# Substitutions in an antibody Fv against a LexA family protein

The target is a LexA family protein from Tepidiforma, possibly a single domain of it: MRPLVSDLELLRAIAAHIEEHGVPPTYRELAQRVGIRHVSVAFYGTCRLIDRGWVRMAWFARSRAIRITDAGRAALDSATPAEVTA

The starting Fv, with its heavy chain (HC) and light chain (LC) each numbered sequentially, is: VH: QVQLQESGPGLVKPSETLSLTCTVSGYSINNYQYWGWIRQPPGKGLEWIGSIEGRESTKYNPSLKTRVTISVDTSKNQFSLKLSSVTAADTAVYYCARLHVNYDSSKGYYDVELLIWGQGTMVTVSS VL: QSALTQPPSASGSPGQSVTISCTGTSSNIGGGGYVSWYQQHPGKAPKLMIYEDSNRPSGVPDRFSGSKSGNTASLTVSGLQAEDEADYYCSSVDSSNNLVFGGGTKLTVL

In silico complex, binder last:
Amino acid sequence: MRPLVSDLELLRAIAAHIEEHGVPPTYRELAQRVGIRHVSVAFYGTCRLIDRGWVRMAWFARSRAIRITDAGRAALDSATPAEVTA
Amino acid sequence: QVQLQESGPGLVKPSETLSLTCTVSGYSINNYQYWGWIRQPPGKGLEWIGSIEGRESTKYNPSLKTRVTISVDTSKNQFSLKLSSVTAADTAVYYCARLHVNYDSSKGYYDVELLIWGQGTMVTVSS
Amino acid sequence: QSALTQPPSASGSPGQSVTISCTGTSSNIGGGGYVSWYQQHPGKAPKLMIYEDSNRPSGVPDRFSGSKSGNTASLTVSGLQAEDEADYYCSSVDSSNNLVFGGGTKLTVL
């Protein structure tokens, strides 16, 4: 089944939220940012990013547990705006 | 599509160690996924046994903690359960599962969902 | 005893609505612990129906809804169909970060 939002698009949305707000998004904020009303897109999308090793959920975080990994940062860096998303 | 399949002996003698393996297919186990074991005695409810993140970050049900070991072998794409010193009370269907863990907001509680379940394997403890 | 209390059974006729309760304490649901709901047909593994109190996974019909107030969470199944006959378990995480389940509710469609 093809996801509504690509893995790279979702990762970019997380990175952009962090840059704008200084904190990682909640699932609801992430869903809003990618223009999808169902929070499940962010929930399952985050699970896919974890499987790729691009994101982890911070152990013992009190809130906003999403973290971009080194591999996730590398994926963002290699996917410049000129190489645009799916 | 991710699939989980339990394997191991269906019959274990009292006082011995129950040993099960869960084989993951569809993607590779990494250090960021959460895996768990759940059991269900015949005709009874679900009981969480324990969870692991990566290779070493474990959390066990306090009622079983002294007898439980969960481990991951990334080279085989498997994770495992060992339950020592079993009795008839350990007779159950055993499920492996992929978990999702999140920490929400001001209370500091984990949010845990069991996203993907194996088919389950019956383990009987009997002499 | 289960850390979360569910009625052992519930029933309804096709097309009706049934609500299954899940009552915890201040150390789990009442303290802000999120609630998940699982459906289990006989001989099958459980399936996630509701996560984070009220969210549905992809593929779960919108006639399944979850809510939470105080120490009590509820699963409501509207437009009851024969295939909804199953056992339903709630779960939460307690203040010691242990995953806890309710005792289960057998839903019968009359």
């Amino acid at each position: 089944m093809r996801p509504l939002v690509s893995d790279l698009e979702l990762l970019r949305a997380i990175a952009a939220h962090i840059e704008e707000h200084g904190v990682p998004p909640t699932y609801r904020e992430l869903a809003q940012r990618v223009g999808i009303r169902h929070v499940s897109v962010a929930f399952y999308g985050t699970c896919r990013l974890i499987d790729r090793g691009w994101v982890r959920m911070a152990w013992f975080a009190r809130s906003r547990a999403i973290r971009i990994t080194d591999a996730g940062r590398a994926a963002l860096d290699s996917a410049t705006p000129a190489e645009v998303t799916a | 599509q991710v699939q989980l399949q339990e394997s191991g002996p269906g019959l274990v003698k009292p006082s011995e160690t129950l040993s099960l393996t869960c084989t993951v297919s569809g993607y590779s186990i990494n250090n960021y996924q959460y895996w768990g074991w759940i059991r269900q005695p015949p005709g009874k409810g679900l009981e969480w046994i324990g969870s692991i993140e990566g290779r070493e970050s474990t959390k066990y049900n306090p009622s079983l903690k002294t007898r439980v070991t969960i481990s991951v072998d990334t080279s085989k794409n498997q994770f495992s359960l060992k339950l020592s010193s079993v009795t008839a009370a350990d007779t159950a269907v055993y499920y492996c599962a992929r978990l999702h863990v999140n920490y929400d907001s001001s209370k500091g509680y984990y949010d845990v969902e069991l996203l993907i379940w194996g088919q389950g394997t019956m383990v009987t403890v009997s002499s | 005893q289960s850390a979360l209390t569910q009625p052992p059974s519930a029933s309804g006729s096709p097309g009706q609505s049934v609500t299954i309760s899940c009552t915890g304490t201040s150390s789990n649901i009442g303290g802000g612990g999120y609630v998940s709901w699982y459906q289990q047909h006989p001989g099958k593994a459980p399936k996630l129906m509701i996560y984070e109190d009220s969210n549905r996974p992809s593929g779960v019909p919108d006639r399944f809804s979850g809510s939470k107030s105080g120490n009590t969470a509820s699963l409501t199944v509207s437009g009851l169909q024969a295939e909804d006959e199953a056992d339903y378990y709630c779960s939460s995480v307690d203040s010691s970060n242990n995953l806890v389940f309710g005792g289960g509710t057998k839903l019968t469609v009359l």

Nothing here has been measured, and all structures and effects on binding are computed predictions.

1. HC Tyr34Val and LC Pro57Ile together give a design expected to be a weaker binder than the starting one. HC Tyr34 originally rests against target Trp59, and LC Pro57 against target Tyr44. The variant cannot be placed reliably on the target, so its contacts are unknown. Losing an aromatic partner for Trp59 may matter, but the two substitutions cannot be separated.

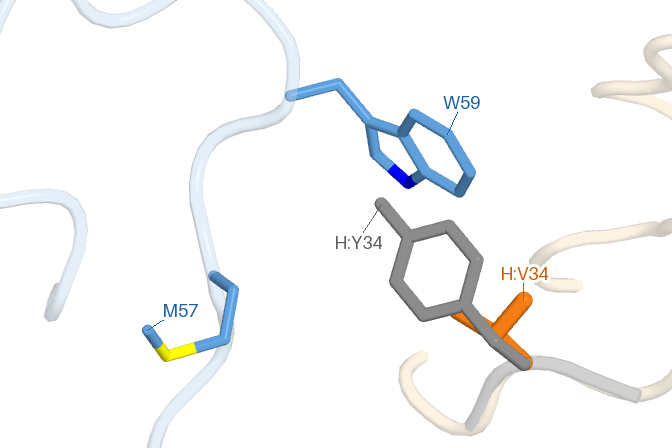
HC Tyr34Val, with the old side chain in gray, the new one in orange, and target Met57 and Trp59 in blue. Dashes in these pictures mark polar contacts in a single prediction; a bond that most other predictions lack is treated as absent in the text.

2. LC Ser58Asp leaves predicted binding about the same. The serine in CDR-L2 only grazes target Tyr44, whereas aspartate packs against it and forms a hydrogen bond to it through the binder's backbone. These added contacts bring no evident benefit, and the starting design remains the running best.

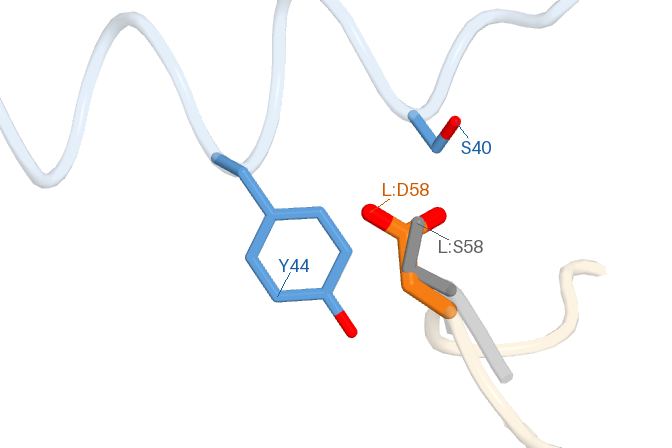
LC Ser58Asp beside target Ser40 and Tyr44.

3. With LC Tyr51Leu and LC Ser58Tyr, the Fv is expected to be a much weaker binder. The framework residue LC Tyr51 normally hydrogen-bonds to the backbone of target Ser40 and packs against Ser40 and Phe43. Leucine lacks its ring and hydroxyl, while tyrosine adds bulk near target Tyr44. No dependable pose emerges, and either change could be responsible.

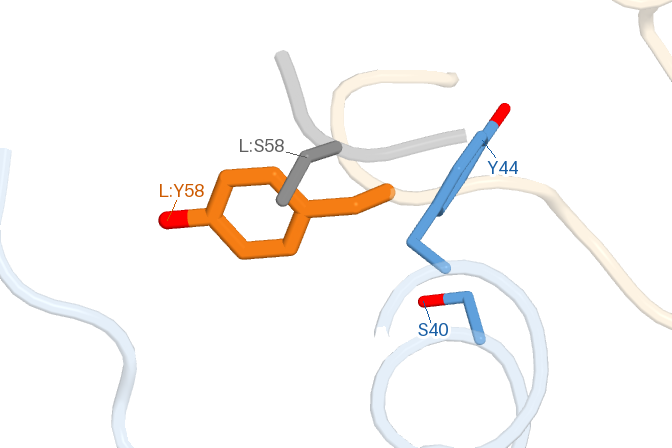
LC Ser58Tyr with target Ser40 and Tyr44.

4. A much weaker binder is expected from HC Asn30Tyr. This CDR-H1 asparagine hydrogen-bonds to the backbone of target Ile50 and Asp51, at the end of a helix. The variant's position on the target is uncertain, but a long aromatic side chain probably cannot reproduce the bonds of a compact amide.

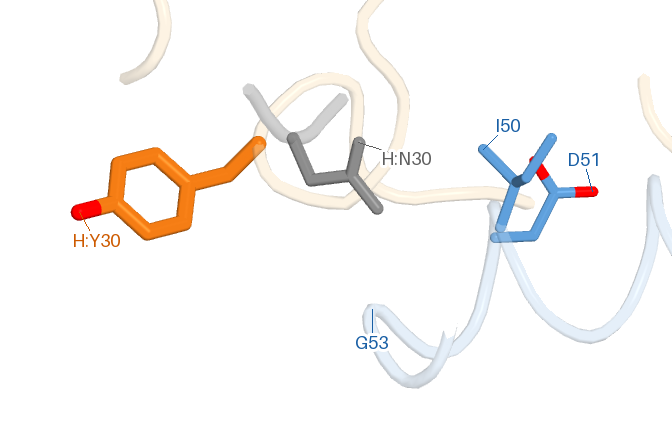
HC Asn30Tyr, overlaid on the earlier design's pose, near target Ile50, Asp51 and Gly53.

5. HC Tyr103His is expected to make the Fv a stronger binder and becomes the running best. The tyrosine in CDR-H3 packs against Ala61 and Arg62 in a target loop. Histidine retains the Arg62 packing and hydrogen-bonds to the backbone of Ala61, Arg62 and Ser63, while its own backbone pairs with that of Arg64 and Ala65. Elsewhere, HC Glu53 gains a salt bridge with target Arg56. The smaller ring, with its two nitrogens, appears better suited to the loop's exposed peptide groups.

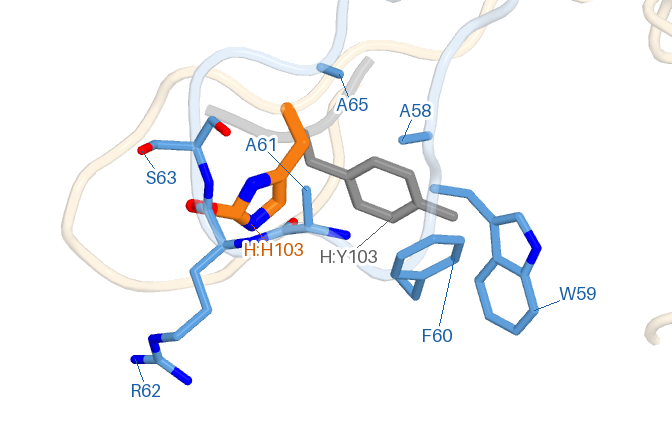
HC Tyr103His and the target stretch from Ala58 to Ser63, along with Ala65.

6. The variant carrying HC Tyr34Leu is expected to be a weaker binder than the running best. Leucine still touches target Trp59, but HC Asn102 loses target Met57 and HC Glu113 loses target Phe43. HC His103 exchanges its backbone pairing with target Arg64 for other contacts with Arg64 and Ala65. Together with trial 1, this suggests that an aliphatic side chain supports the surrounding interface less well than tyrosine.

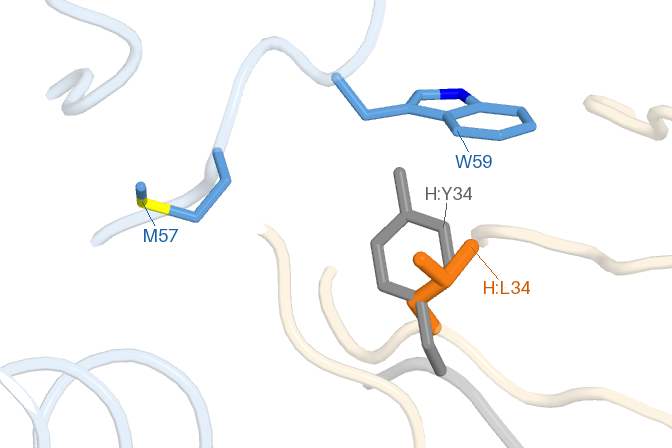
HC Tyr34Leu next to target Met57 and Trp59.

7. Combining HC Ser105Val with LC Arg56Leu also yields what is expected to be a weaker binder. The original residues scarcely reach target Ser63 and Ser40, respectively. Valine packs against target Arg62, and the backbones of HC Val105 and Ser106 both bond to that residue's backbone. The LC Leu56 backbone and LC Tyr51 gain hydrogen bonds to target Ser40. However, HC His103 loses its backbone pairing with target Arg64, and LC Asn55 leaves target Val39. The losses may outweigh the gains, though neither substitution can be singled out.

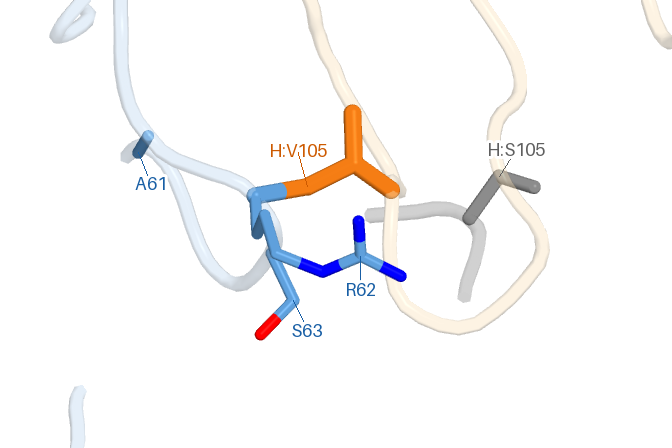
HC Ser105Val near target Ala61, Arg62 and Ser63.

8. After HC Asn30Thr, the design is expected to be a far weaker binder. The prediction gives no trustworthy arrangement of the complex. Threonine is small and polar, yet fares poorly just as tyrosine does, so bonding to the backbone of target Ile50 and Asp51 probably depends on the reach and geometry of the asparagine amide.

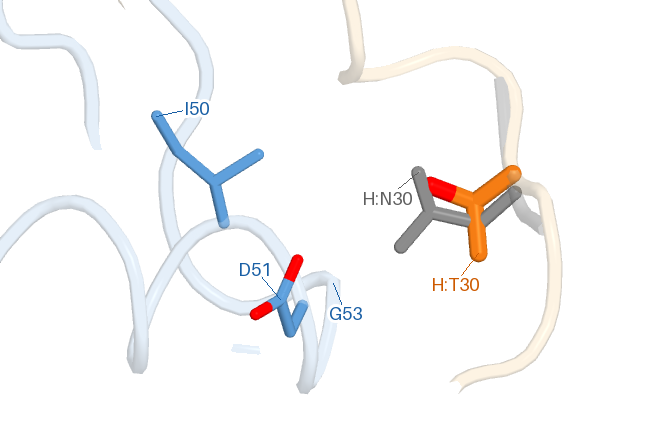
HC Asn30Thr, superimposed on the earlier design's pose, with target Ile50, Asp51 and Gly53.

9. HC His100Trp is likewise expected to produce a far weaker binder. The CDR-H3 histidine hydrogen-bonds to target Tyr27 and sits against Tyr27, Phe43 and Cys47. No reliable pose is found with tryptophan, whose double ring is plausibly too large for this site and would shift the hydrogen-bonding nitrogen.

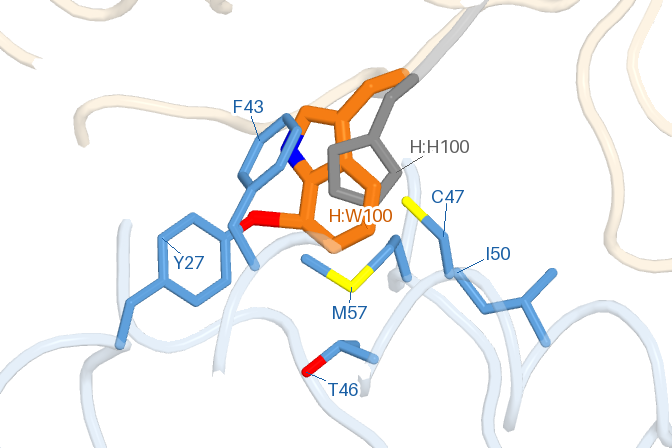
HC His100Trp among target Tyr27, Phe43, Thr46, Cys47, Ile50 and Met57.

10. LC Ser58Asn gives a design expected to be a stronger binder, and it is carried forward with HC His103. Asparagine turns the serine's marginal contact with target Tyr44 into packing and a hydrogen bond from the binder's backbone, although LC Asn55 and Pro57 loosen their contacts with target Val39 and Tyr44. Aspartate makes the same Tyr44 contacts without benefit in trial 2, so contacts alone do not explain the gain. A neutral amide may suit the site better, but the two trials also differ at HC position 103.

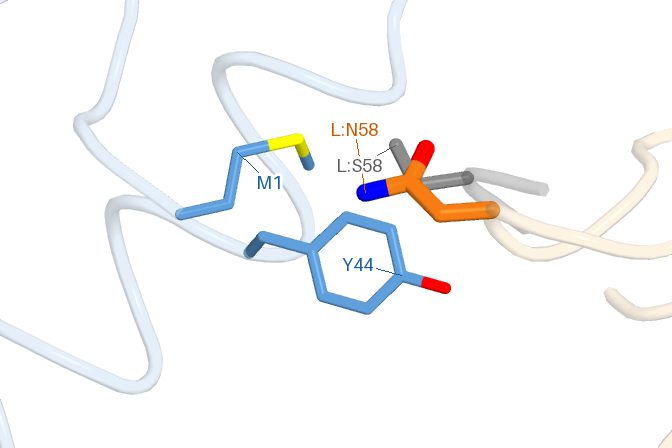
LC Ser58Asn with target Met1 and Tyr44.

11. Introducing HC Asn102Pro is expected to leave a much weaker binder. The asparagine lies against target Tyr27 and Met57, directly before HC His103 in the chain. The variant's binding mode is unresolved. Proline removes the amide side chain and constrains the backbone, and either effect could disturb this part of CDR-H3.

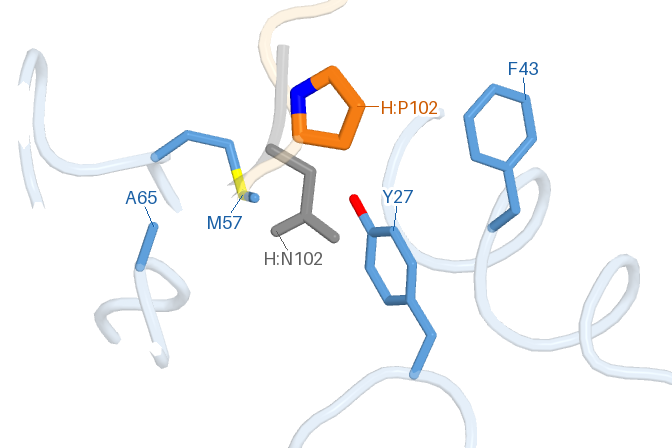
HC Asn102Pro amid target Tyr27, Phe43, Met57 and Ala65.

12. With HC Tyr27Arg, predicted binding is essentially unchanged, and the running best stands. Arginine preserves the CDR-H1 tyrosine's packing against target Asp51 and adds a salt bridge, while HC Tyr110 loses a hydrogen bond to the backbone of target Phe60. That loss may offset the gain, or Asp51, already paired with HC Arg98, may profit little from another positive charge.

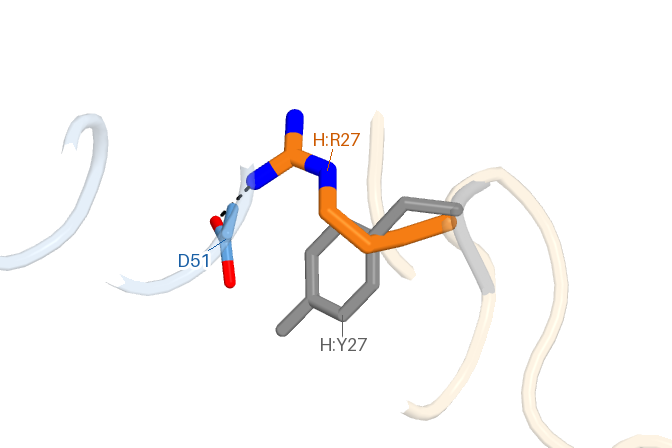
HC Tyr27Arg beside target Asp51.

13. The pair LC Asn55Glu and LC Pro57Met is expected to give a stronger binder, and both substitutions join the running best. Beforehand, these CDR-L2 residues only brush target Val39 and Tyr44. Glutamate now packs against Val39, and methionine against both Phe43 and Tyr44. Longer, flexible side chains seem to reach this helix more effectively, and methionine is a natural partner for aromatic rings, but their individual contributions are unknown.

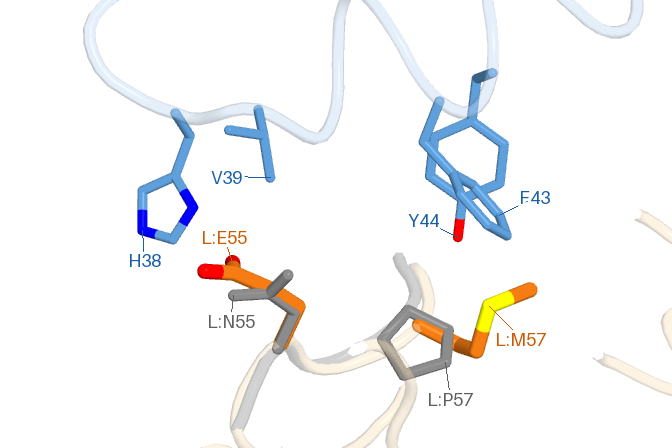
LC Asn55Glu and LC Pro57Met along target His38, Val39, Phe43 and Tyr44.

14. HC Asn102Ala results in a design expected to be a much weaker binder. Alanine keeps the contact with target Tyr27 but loses Met57. HC His100 also stops packing against target Tyr27, while HC Val101 gains a contact with target Trp59. Since alanine and proline both fare badly, the asparagine side chain probably fills this space and helps position neighboring CDR-H3 residues.

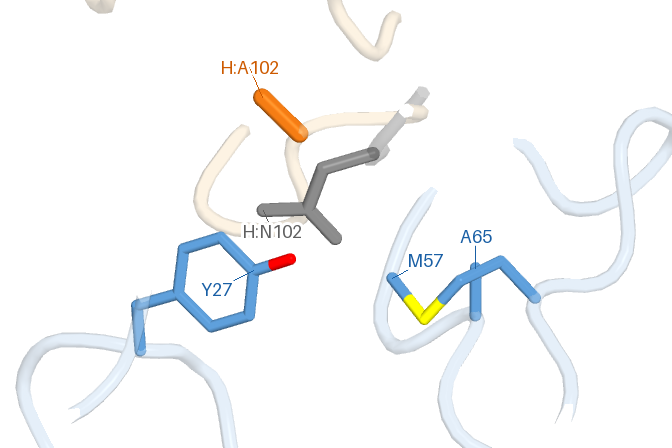
HC Asn102Ala with target Tyr27, Met57 and Ala65.

15. For HC Leu115Phe, the expectation is a much weaker binder. The CDR-H3 leucine packs against target Phe43, and phenylalanine touches both Phe43 and Cys47. The contacts do not account for so large a decline, although the bigger ring may crowd a surface that HC His100 also occupies.

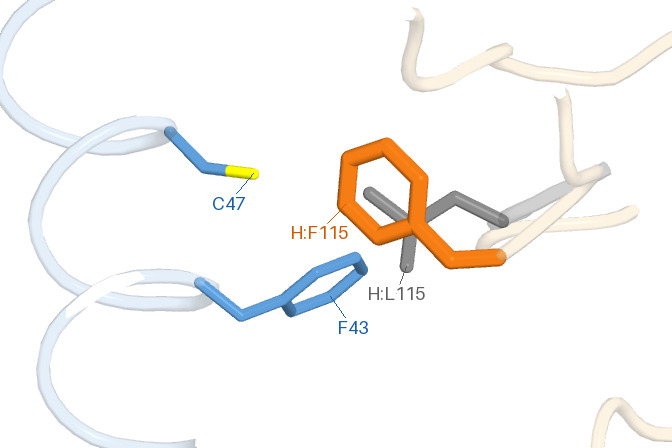
HC Leu115Phe against target Phe43 and Cys47.

The best design overall comes from trial 13 and carries HC Tyr103His, LC Asn55Glu, LC Pro57Met and LC Ser58Asn. Its interface is modelled with confidence, and it is expected to be a far stronger binder than the starting Fv.

Its sequence is: VH: QVQLQESGPGLVKPSETLSLTCTVSGYSINNYQYWGWIRQPPGKGLEWIGSIEGRESTKYNPSLKTRVTISVDTSKNQFSLKLSSVTAADTAVYYCARLHVNHDSSKGYYDVELLIWGQGTMVTVSS VL: QSALTQPPSASGSPGQSVTISCTGTSSNIGGGGYVSWYQQHPGKAPKLMIYEDSERMNGVPDRFSGSKSGNTASLTVSGLQAEDEADYYCSSVDSSNNLVFGGGTKLTVL

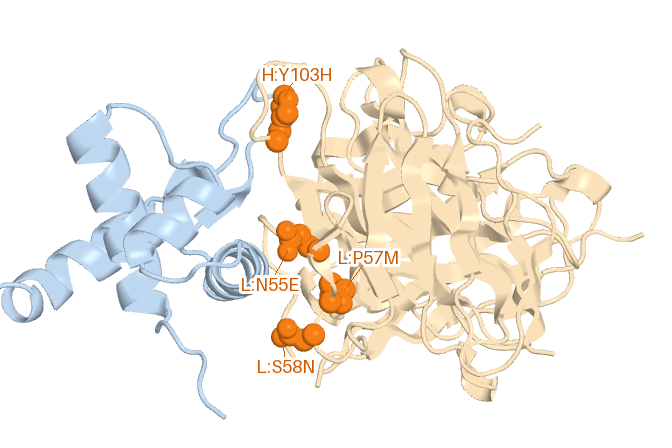
The final complex, with the target in pale blue, the binder in pale orange and the side chains that differ from the start as orange spheres.

Against this target, the predictions favor compact polar side chains where the target's backbone is exposed: HC Asn30 at target Ile50 and Asp51, and HC His103 along the loop from Ala61 to Ala65. They also favor a close fit around target Tyr27, Phe43, Cys47 and Met57, supplied by HC His100, Asn102 and Leu115, and an aromatic HC Tyr34 beside target Trp59. On the target helix bearing Val39, Phe43 and Tyr44, the preferred combination is the long LC Glu55 and Met57 with the neutral LC Asn58, alongside the original LC Tyr51. Salt bridges from HC Arg98 to target Asp51 and from HC Glu53 to target Arg56 complete the modelled interface, together with HC Tyr32, Gln33 and Tyr110, though none of these positions is varied.

The predictions argue against larger rings at HC positions 100 and 115, aliphatic replacements for HC Tyr34, and giving up the amide of HC Asn30 or Asn102. Extra contacts alone are a poor guide, since a second positive charge at target Asp51 and additional packing on target Cys47 both bring no predicted gain.